# Fitting an antibody to the SWIRM domain of Swi3

The target is the SWIRM domain of Swi3, a subunit of the SWI/SNF chromatin-remodelling complex of Saccharomyces cerevisiae. The site consists of a loop and its neighbouring helices.

Target sequence: IVIPSYSKWFNLEKIHSIEVQSLPEFFTNRIPSKTPEVYMRYRNFMVNSYRLNPNEYFSVTTARRNVSGDAAALFRLHKFLTKWGLINYQVDSKLLPK

The binder is an antibody Fv with heavy-chain (HC) and light-chain (LC) variable domains, numbered sequentially along each chain rather than by an antibody scheme. Residues without a chain label belong to the target.

Starting design: VH: QVQLQESGPGLVKPSETLSLTCTVSGFRIGLSYLHWVRQAPGKGLEWLGVIRVDAITYYNTPFTSRLTISVDTSKNQFSLKLSSVTAADTAVYYCARSLGGYFDHWGQGTLVTVSS VL: EIVLTQSPDFQSVTPKEKVTITCRASQSVGSWLHWYQQKPDQSPKLLIKHASTLVSGIPSRFSGSGSGTDFTLTINSLEAEDAATYYCQQIDDNVATFGQGTKLEIK

Modelled complex:
């Protein structure tokens, strides 16, 4: 699996401060559907699913079919992971969605 | 089973530092909000502070200059240090975990007496 | 900081009567208000979460209601074992506050 050097901080077993700062909605310590445990479950599902087929685009639609949660939160998580090259990094640009 | 257990000295001299450790089991310490709460004899519950998954702490305002909460994930422990104690700091001290805005598990509490 | 104010501070009640305890928040907390029971020399015990959800293992005589700023804990038919101090609690942006407590005694 190839990840960018600027994403070496990422660890499937931990939550980094970059994640907390970028996706603060899961870390307010108030809302039961948006907790660190829920966040890690969603995040690890997306990353692991992408890593099974790293040349195939992993879409937010695929994530929504497989996890129950706030659609907007899943979209923001997908965008964050894509930005950091933690998903979809090895996908050929010609195979990216139009 | 989720468990939290406080430990530390039951007697602390005035002006010294109160130091407590909470040992946890049955959950991943790095995915939880871990709090210290105290209760002076005959008084209500007083929230002291929390340490978050990213090790950022939030302290109740009166304690910001005296309180330190830290975590040691390798030992499944988090700790409280309260400096410059007085008799007013005599209390039962609880560690607790929050989940979705409420405290779902508490330690049994440990009495700390501040006395000469 | 959100201040929680309970009423009454103390109440002496007869077994089998209905008891109502209120909690008022200084700002809206939505539904994110929780209730605890504490008996002497014990840790607090969660009774009600999210204003009205009864925690598993808690007797059905306990119920909660309210939203926003005004919340109520009700004990429908008080039993002797319900003599305790009751607290409401909330967390806002990682900062927790408790109400001052309501002590119930049995006549």
């Amino acid at each position: 699996i190839v990840i960018p050097s600027y994403s070496k901080w990422f660890n499937l077993e931990k939550i980094h401060s970059i994640e907390v700062q970028s996706l603060p909605e899961f870390f307010t310590n108030r809302i039961p559907s948006k907790t660190p445990e829920v966040y890690m479950r969603y995040r690890n599902f997306m990353v692991n699913s992408y890593r099974l087929n790293p040349n195939e685009y992993f879409s937010v639609t695929t994530a929504r079919r497989n996890v129950s949660g706030d659609a907007a939160a899943l979209f923001r998580l997908h965008k964050f992971l894509t930005k950091w090259g933690l998903i979809n990094y090895q996908v050929d640009s010609k195979l990216l969605p139009k | 089973q989720v468990q939290l257990q406080e430990s530390g000295p039951g007697l602390v001299k005035p002006s010294e530092t109160l130091s407590l450790t909470c040992t946890v089991s049955g959950f991943r310490i790095g995915l939880s909000y871990l709090h210290w709460v105290r209760q002076a004899p005959g008084k209500g519950l007083e929230w002291l502070g929390v340490i978050r998954v990213d090790a950022i702490t939030y302290y109740n305002t009166p304690f910001t200059s005296r309180l330190t909460i830290s975590v040691d994930t390798s030992k499944n422990q988090f700790s409280l240090k309260l400096s410059s104690v007085t008799a007013a700091d005599t209390a039962v001290y609880y560690c607790a975990r929050s989940l979705g805005g409420y405290f779902d598990h508490w330690g049994q509490g440990t009495l700390v007496t501040v006395s000469s | 900081e959100i201040v929680l104010t309970q009423s009454p501070d103390f109440q002496s009640v007869t077994p089998k009567e209905k008891v109502t305890i209120t909690c008022r928040a200084s700002q809206s907390v939505g539904s994110w208000l929780h209730w605890y029971q504490q008996k002497p020399d014990q840790s607090p015990k969660l009774l009600i979460k999210h204003a009205s959800t009864l925690v598993s293992g808690i007797p059905s005589r306990f119920s909660g209601s309210g939203s926003g700023t005004d919340f109520t804990l009700t004990i429908n038919s008080l039993e002797a074992e319900d003599a305790a101090t009751y607290y409401c609690q909330q967390i806002d942006d990682n900062v927790a506050t408790f109400g001052q407590g309501t002590k119930l005694e049995i006549k």

All structures and binding effects here are computed, not measured.

Each mutant is made from and compared with the working design, the best so far.

## Around the central loop

The first mutant combines HC p.Arg28Phe, HC p.Tyr33Gln and LC p.Trp32Tyr. HC Arg28 forms a salt bridge with Glu13, and LC Trp32 rests against Arg30 and Pro32. HC Tyr33 contacts Phe27, Asn29 and Pro36 and hydrogen-bonds to the Phe27 backbone. Relative to the starting design, the mutations sharply lower predicted affinity. No reliable binding geometry emerges, and the loss cannot be assigned to any one change.

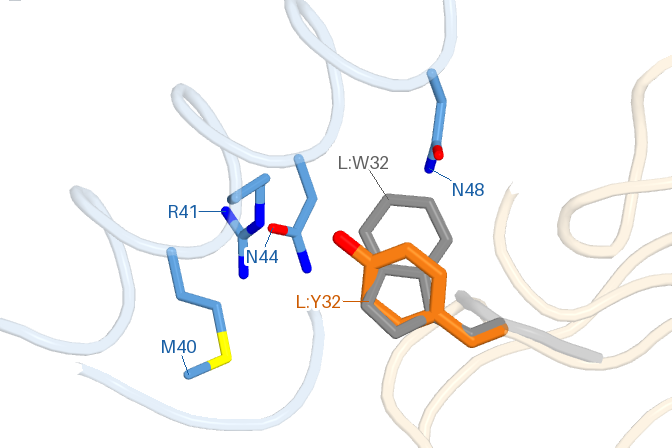
LC p.Trp32Tyr, with the earlier binder overlaid on the new pose, showing the old side chain in gray, the new in orange, and target Met40, Arg41, Asn44 and Asn48 in blue. Throughout, dashed lines are the polar contacts of just the one model drawn; the description keeps to bonds found in a majority of the models.

The next carries HC p.Tyr33Ser, HC p.Gly101Tyr, LC p.Val29Tyr and LC p.Ile91Gln. Besides HC Tyr33, it replaces two residues that graze the loop, and LC Ile91, which contacts Asn29 and bonds through its backbone to Arg30. The computed verdict is strongly detrimental. The complex is poorly defined, perhaps through lost packing, added bulk or both.

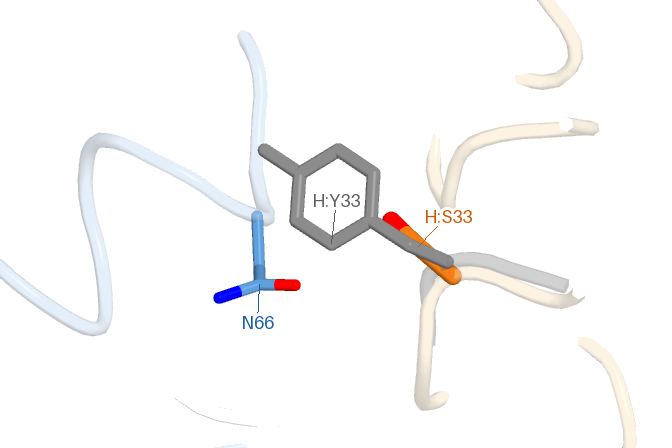
HC p.Tyr33Ser near target Asn66, with the earlier binder overlaid on the new pose.

HC p.Tyr33Leu alters only the residue facing Phe27, Asn29 and Pro36. If the binder takes it on, engagement is expected to be severely impaired. The antibody cannot be placed with confidence. Leucine is hydrophobic but lacks the flat ring and hydroxyl, so hydrophobicity alone seems insufficient here.

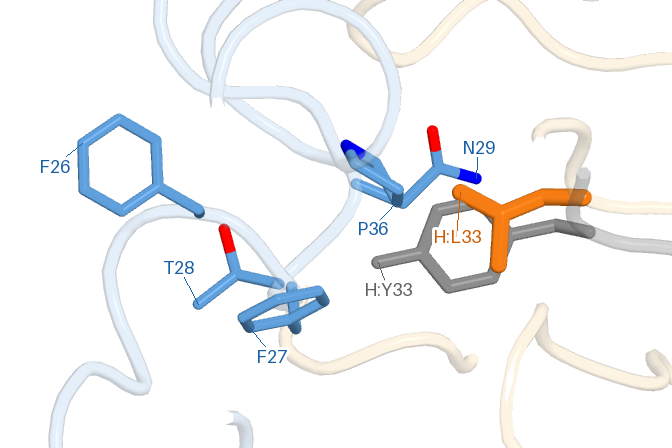
HC p.Tyr33Leu beside target Phe27, Asn29 and Pro36.

HC p.Ser98Tyr replaces a serine that hydrogen-bonds to Asn29. It is a large loss for predicted binding. No convincing pose remains, plausibly because tyrosine holds its hydroxyl too far out and crowds the loop.

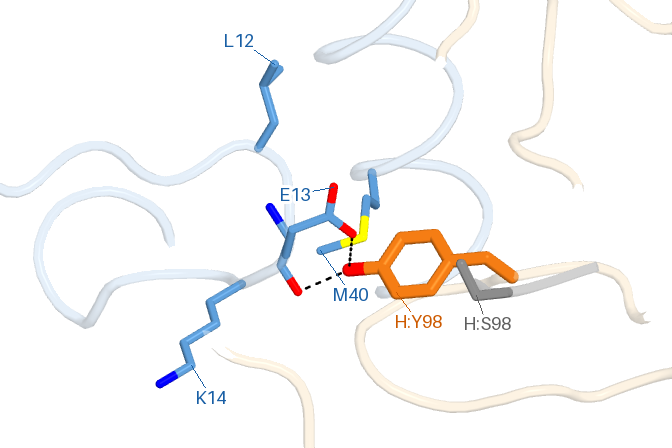
HC p.Ser98Tyr near target Leu12, Glu13, Lys14 and Met40, with the earlier binder overlaid on the new pose.

LC p.Val95Ile enlarges a residue with no consistent target contact. It leaves modelled binding essentially unmoved. Isoleucine also finds no stable partner, which probably explains the indifference. The starting sequence remains the working design.

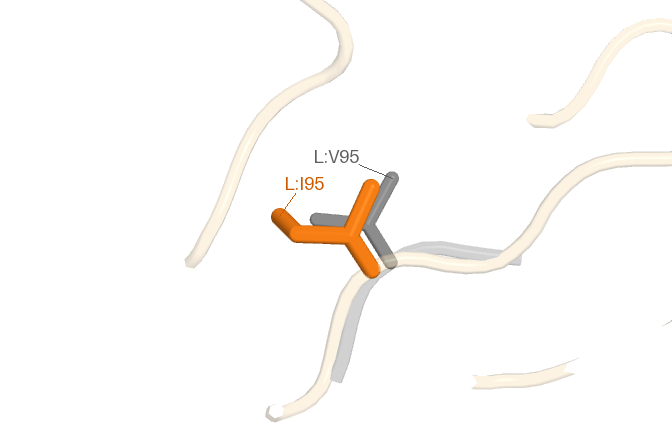
LC p.Val95Ile, with no target residue close enough to draw.

## The second and third heavy-chain loops

HC p.Arg52Tyr and HC p.Gly100Asn come together. The arginine brushes Val20 and Phe27, while the glycine skims Arg30, Ile31, Pro32 and Thr35. Against the working design, the pair raises predicted affinity and is carried forward. HC Tyr52 remains marginal, but HC Asn100 settles against Pro32. HC Asp54 also trades contact with Val20 for His16 and gains hydrogen bonds to Ser17. Either region could account for the improvement.

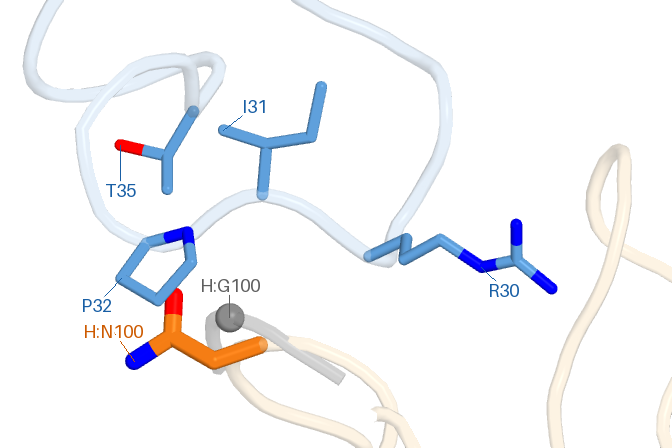
HC p.Gly100Asn beside target Arg30, Ile31, Pro32 and Thr35.

HC p.Val53Phe changes a valine nestled among Ile15, Phe27 and Pro36. The prediction is heavily unfavorable, with no dependable pose. Although the patch is hydrophobic, it probably lacks room for a phenyl ring.

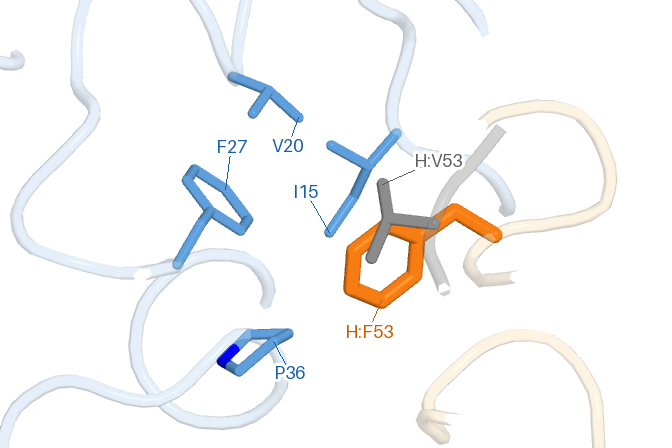
HC p.Val53Phe beside target Ile15, Val20, Phe27 and Pro36.

Another mutant joins HC p.Tyr33Val, HC p.Ser98His and LC p.His50Met. The original HC residues bond to Phe27 and Asn29 respectively, while LC His50 now only grazes Pro32. With these mutations, engagement is predicted to be greatly impaired. The antibody's placement becomes uncertain, echoing the single mutants at both HC positions, although the contributions cannot be separated.

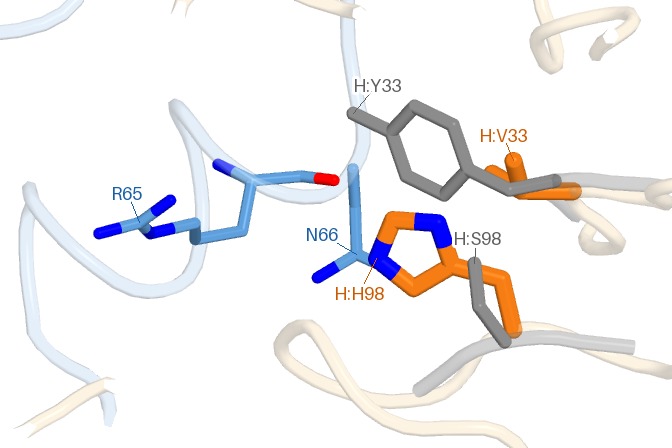
HC p.Tyr33Val and HC p.Ser98His near target Arg65 and Asn66, with the earlier binder overlaid on the new pose.

HC p.Asp54Gly replaces the residue that contacts His16 and hydrogen-bonds to Ser17. It is roughly binding-neutral in the model and is not kept. Glycine makes no lasting contact, and some packing on Phe27, Asn29 and Pro32 disappears, while the HC Asn100 backbone gains a bond to Asn29. The aspartate's bonds may be worth little more than those it would make with water.

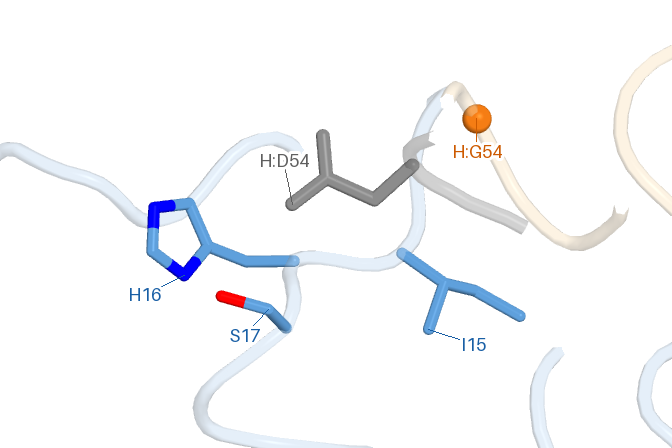
HC p.Asp54Gly beside target Ile15, His16 and Ser17.

## The two prolines and the Ile15 flank

Next come HC p.Tyr33Phe, HC p.Asn100Arg and LC p.Trp32Tyr. HC Tyr33 holds its original contacts, HC Asn100 meets Pro32, and LC Trp32 spans Arg30 and Pro32. Together the mutations push predicted binding upward, giving a new working design. HC Phe33 keeps the packing without the hydrogen bond, suggesting that the ring matters most. HC Arg100 lies against Pro32 and bonds to its backbone, LC Tyr32 retains Arg30, and HC Asp54 lets go of His16 and Ser17. Arginine's reach may help, but its effect is not isolated.

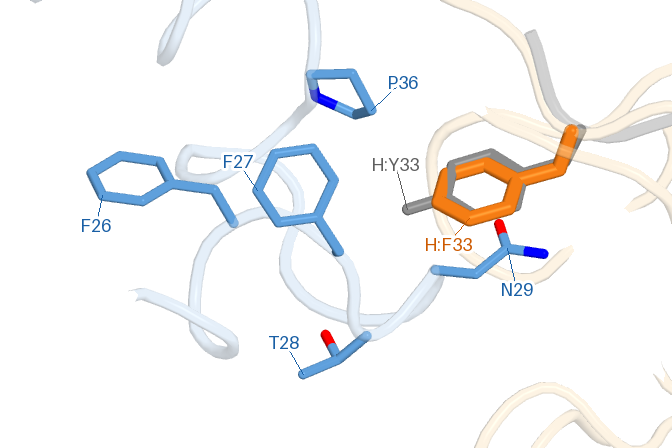
HC p.Tyr33Phe beside target Phe27, Asn29 and Pro36.

The following mutant combines HC p.Tyr52Ile, HC p.Asp54Gly, HC p.Ile56Val and HC p.Ser98Asp. Beforehand, HC Tyr52 brushes Val20 and Phe27, HC Asp54 has no regular partner, HC Ile56 contacts Ser17 and Val20, and HC Ser98 bonds to Asn29. Computed affinity rises above that of the working design, and all four are kept.

The pose shifts. HC Ile52 reaches Pro36, HC Gly54 bonds backbone to backbone with Ile15, and HC Ala55 packs against Ile15 too. HC Val56 preserves its predecessor's contacts, and HC Asp98 holds Asn29 through both side chain and backbone. HC Arg28 loses Glu13, and HC Gly101 loses a backbone bond to Asn29. Smaller side chains may collectively let the second HC loop sit closer.

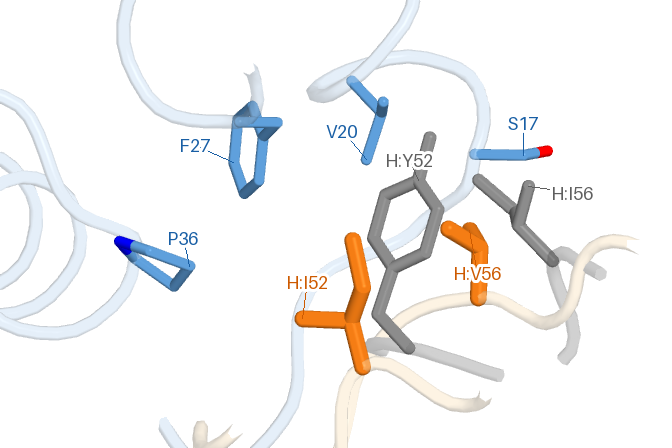
HC p.Ile56Val and HC p.Tyr52Ile beside target Ser17, Val20, Phe27 and Pro36.

HC p.Gly30Ser, HC p.Phe33Tyr, HC p.Ile52Tyr and HC p.Asp98Glu are then made together. The glycine has no stable contact, the phenylalanine meets Phe27, Asn29 and Pro36, the isoleucine touches Pro36, and the aspartate bonds to Asn29. The modelled effect is severely detrimental, leaving no trustworthy pose. Larger residues at HC positions 52 and 98 might not fit the shifted interface, though no single cause is established.

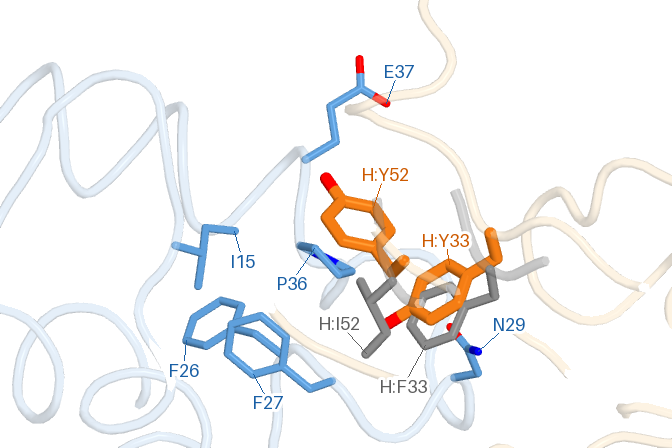
HC p.Phe33Tyr and HC p.Ile52Tyr beside target Ile15, Phe27, Asn29 and Pro36.

A further mutant has HC p.Phe33Tyr, HC p.Gly54Asp, HC p.Ala55Ser and HC p.Leu99Lys. It alters the same ring, two residues engaging Ile15, and a leucine whose backbone bonds to Asn29. With this set, engagement is expected to suffer greatly. HC Tyr33 bonds to Phe27 and HC Arg28 regains Glu13, but HC Asp54, HC Ser55 and HC Lys99 make little or no contact, and HC Leu31 and HC Ile52 leave Pro36. The close seating of the second HC loop appears to be undone.

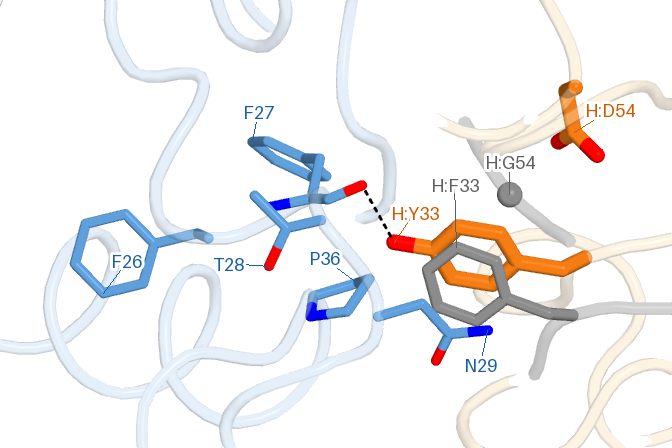
HC p.Phe33Tyr and HC p.Gly54Asp with target Phe27, Asn29 and Pro36.

HC p.Val53Pro replaces a valine that now lacks any persistent contact. It is about neutral for predicted binding and is not adopted. Proline meets Ile15, Phe27 and Pro36, and HC Arg100 gains Asn29, but HC Ile52, HC Gly54 and HC Ala55 lose their contacts. The gains and losses probably cancel.

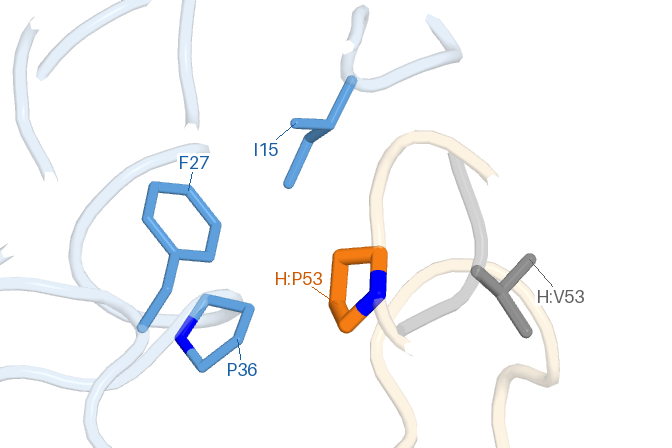
HC p.Val53Pro near target Ile15, Phe27 and Pro36, with the earlier binder overlaid on the new pose.

HC p.Phe33Tyr, made alone, adds a hydroxyl to the ring contacting Phe27, Asn29 and Pro36. It nudges predicted binding slightly upward and is kept. The bond to the Phe27 backbone returns, perhaps partly offset by lost packing on Phe27 and the lost backbone bond from HC Asp98 to Asn29. This mutation alone therefore does not explain the poor results of the two combinations containing it.

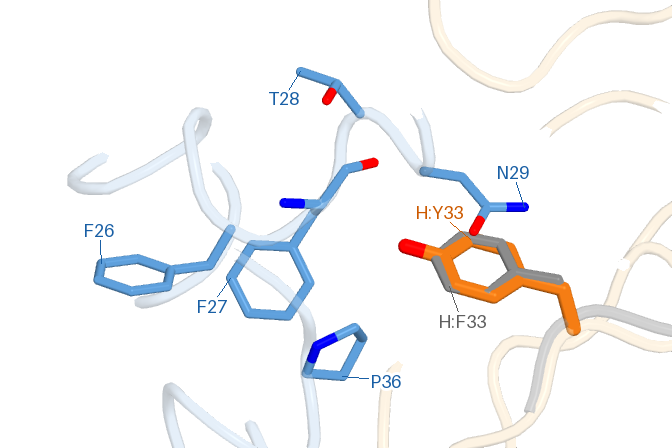
HC p.Phe33Tyr beside target Phe27, Asn29 and Pro36.

## The whole interface

This last mutant is the best overall, with a confidently modelled interface and far better predicted binding than the start. It carries HC p.Arg52Ile, HC p.Asp54Gly, HC p.Ile56Val, HC p.Ser98Asp, HC p.Gly100Arg and LC p.Trp32Tyr.

Final design: VH: QVQLQESGPGLVKPSETLSLTCTVSGFRIGLSYLHWVRQAPGKGLEWLGVIIVGAVTYYNTPFTSRLTISVDTSKNQFSLKLSSVTAADTAVYYCARDLRGYFDHWGQGTLVTVSS VL: EIVLTQSPDFQSVTPKEKVTITCRASQSVGSYLHWYQQKPDQSPKLLIKHASTLVSGIPSRFSGSGSGTDFTLTINSLEAEDAATYYCQQIDDNVATFGQGTKLEIK

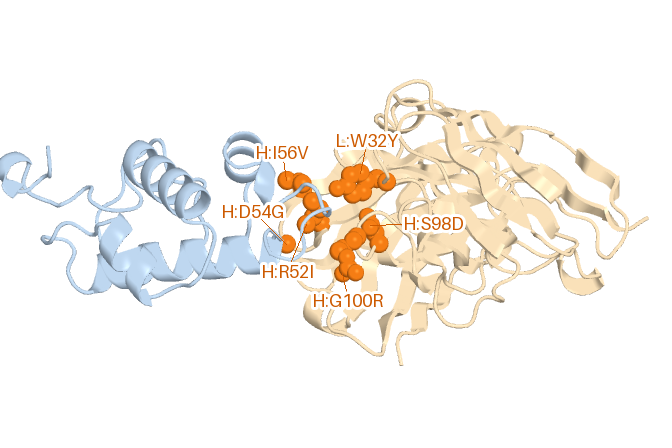
The final complex, with the target pale blue, the binder pale orange, and side chains that differ from the start as orange spheres.

The predictions favor a binder centered on the target loop from Phe27 to Pro32. HC position 33 calls for an aromatic ring, with tyrosine slightly ahead of phenylalanine, and HC position 98 for a short polar partner to Asn29, such as serine or aspartate. HC Arg100 covers Pro32, while Arg30 is held by LC Tyr32, the LC Ile91 backbone and a salt bridge from LC Asp92. Alongside, HC Leu31 and HC Ile52 cover Pro36, and compact residues at HC positions 54 to 56 approach Ile15, Ser17 and Val20, although the favorable changes there are supported only as a group.

The predictions argue against removing the ring at HC position 33 or placing bulky rings at HC positions 53 and 98. They also suggest that a peripheral salt bridge to Glu13 is not worth pursuing at the expense of close fit.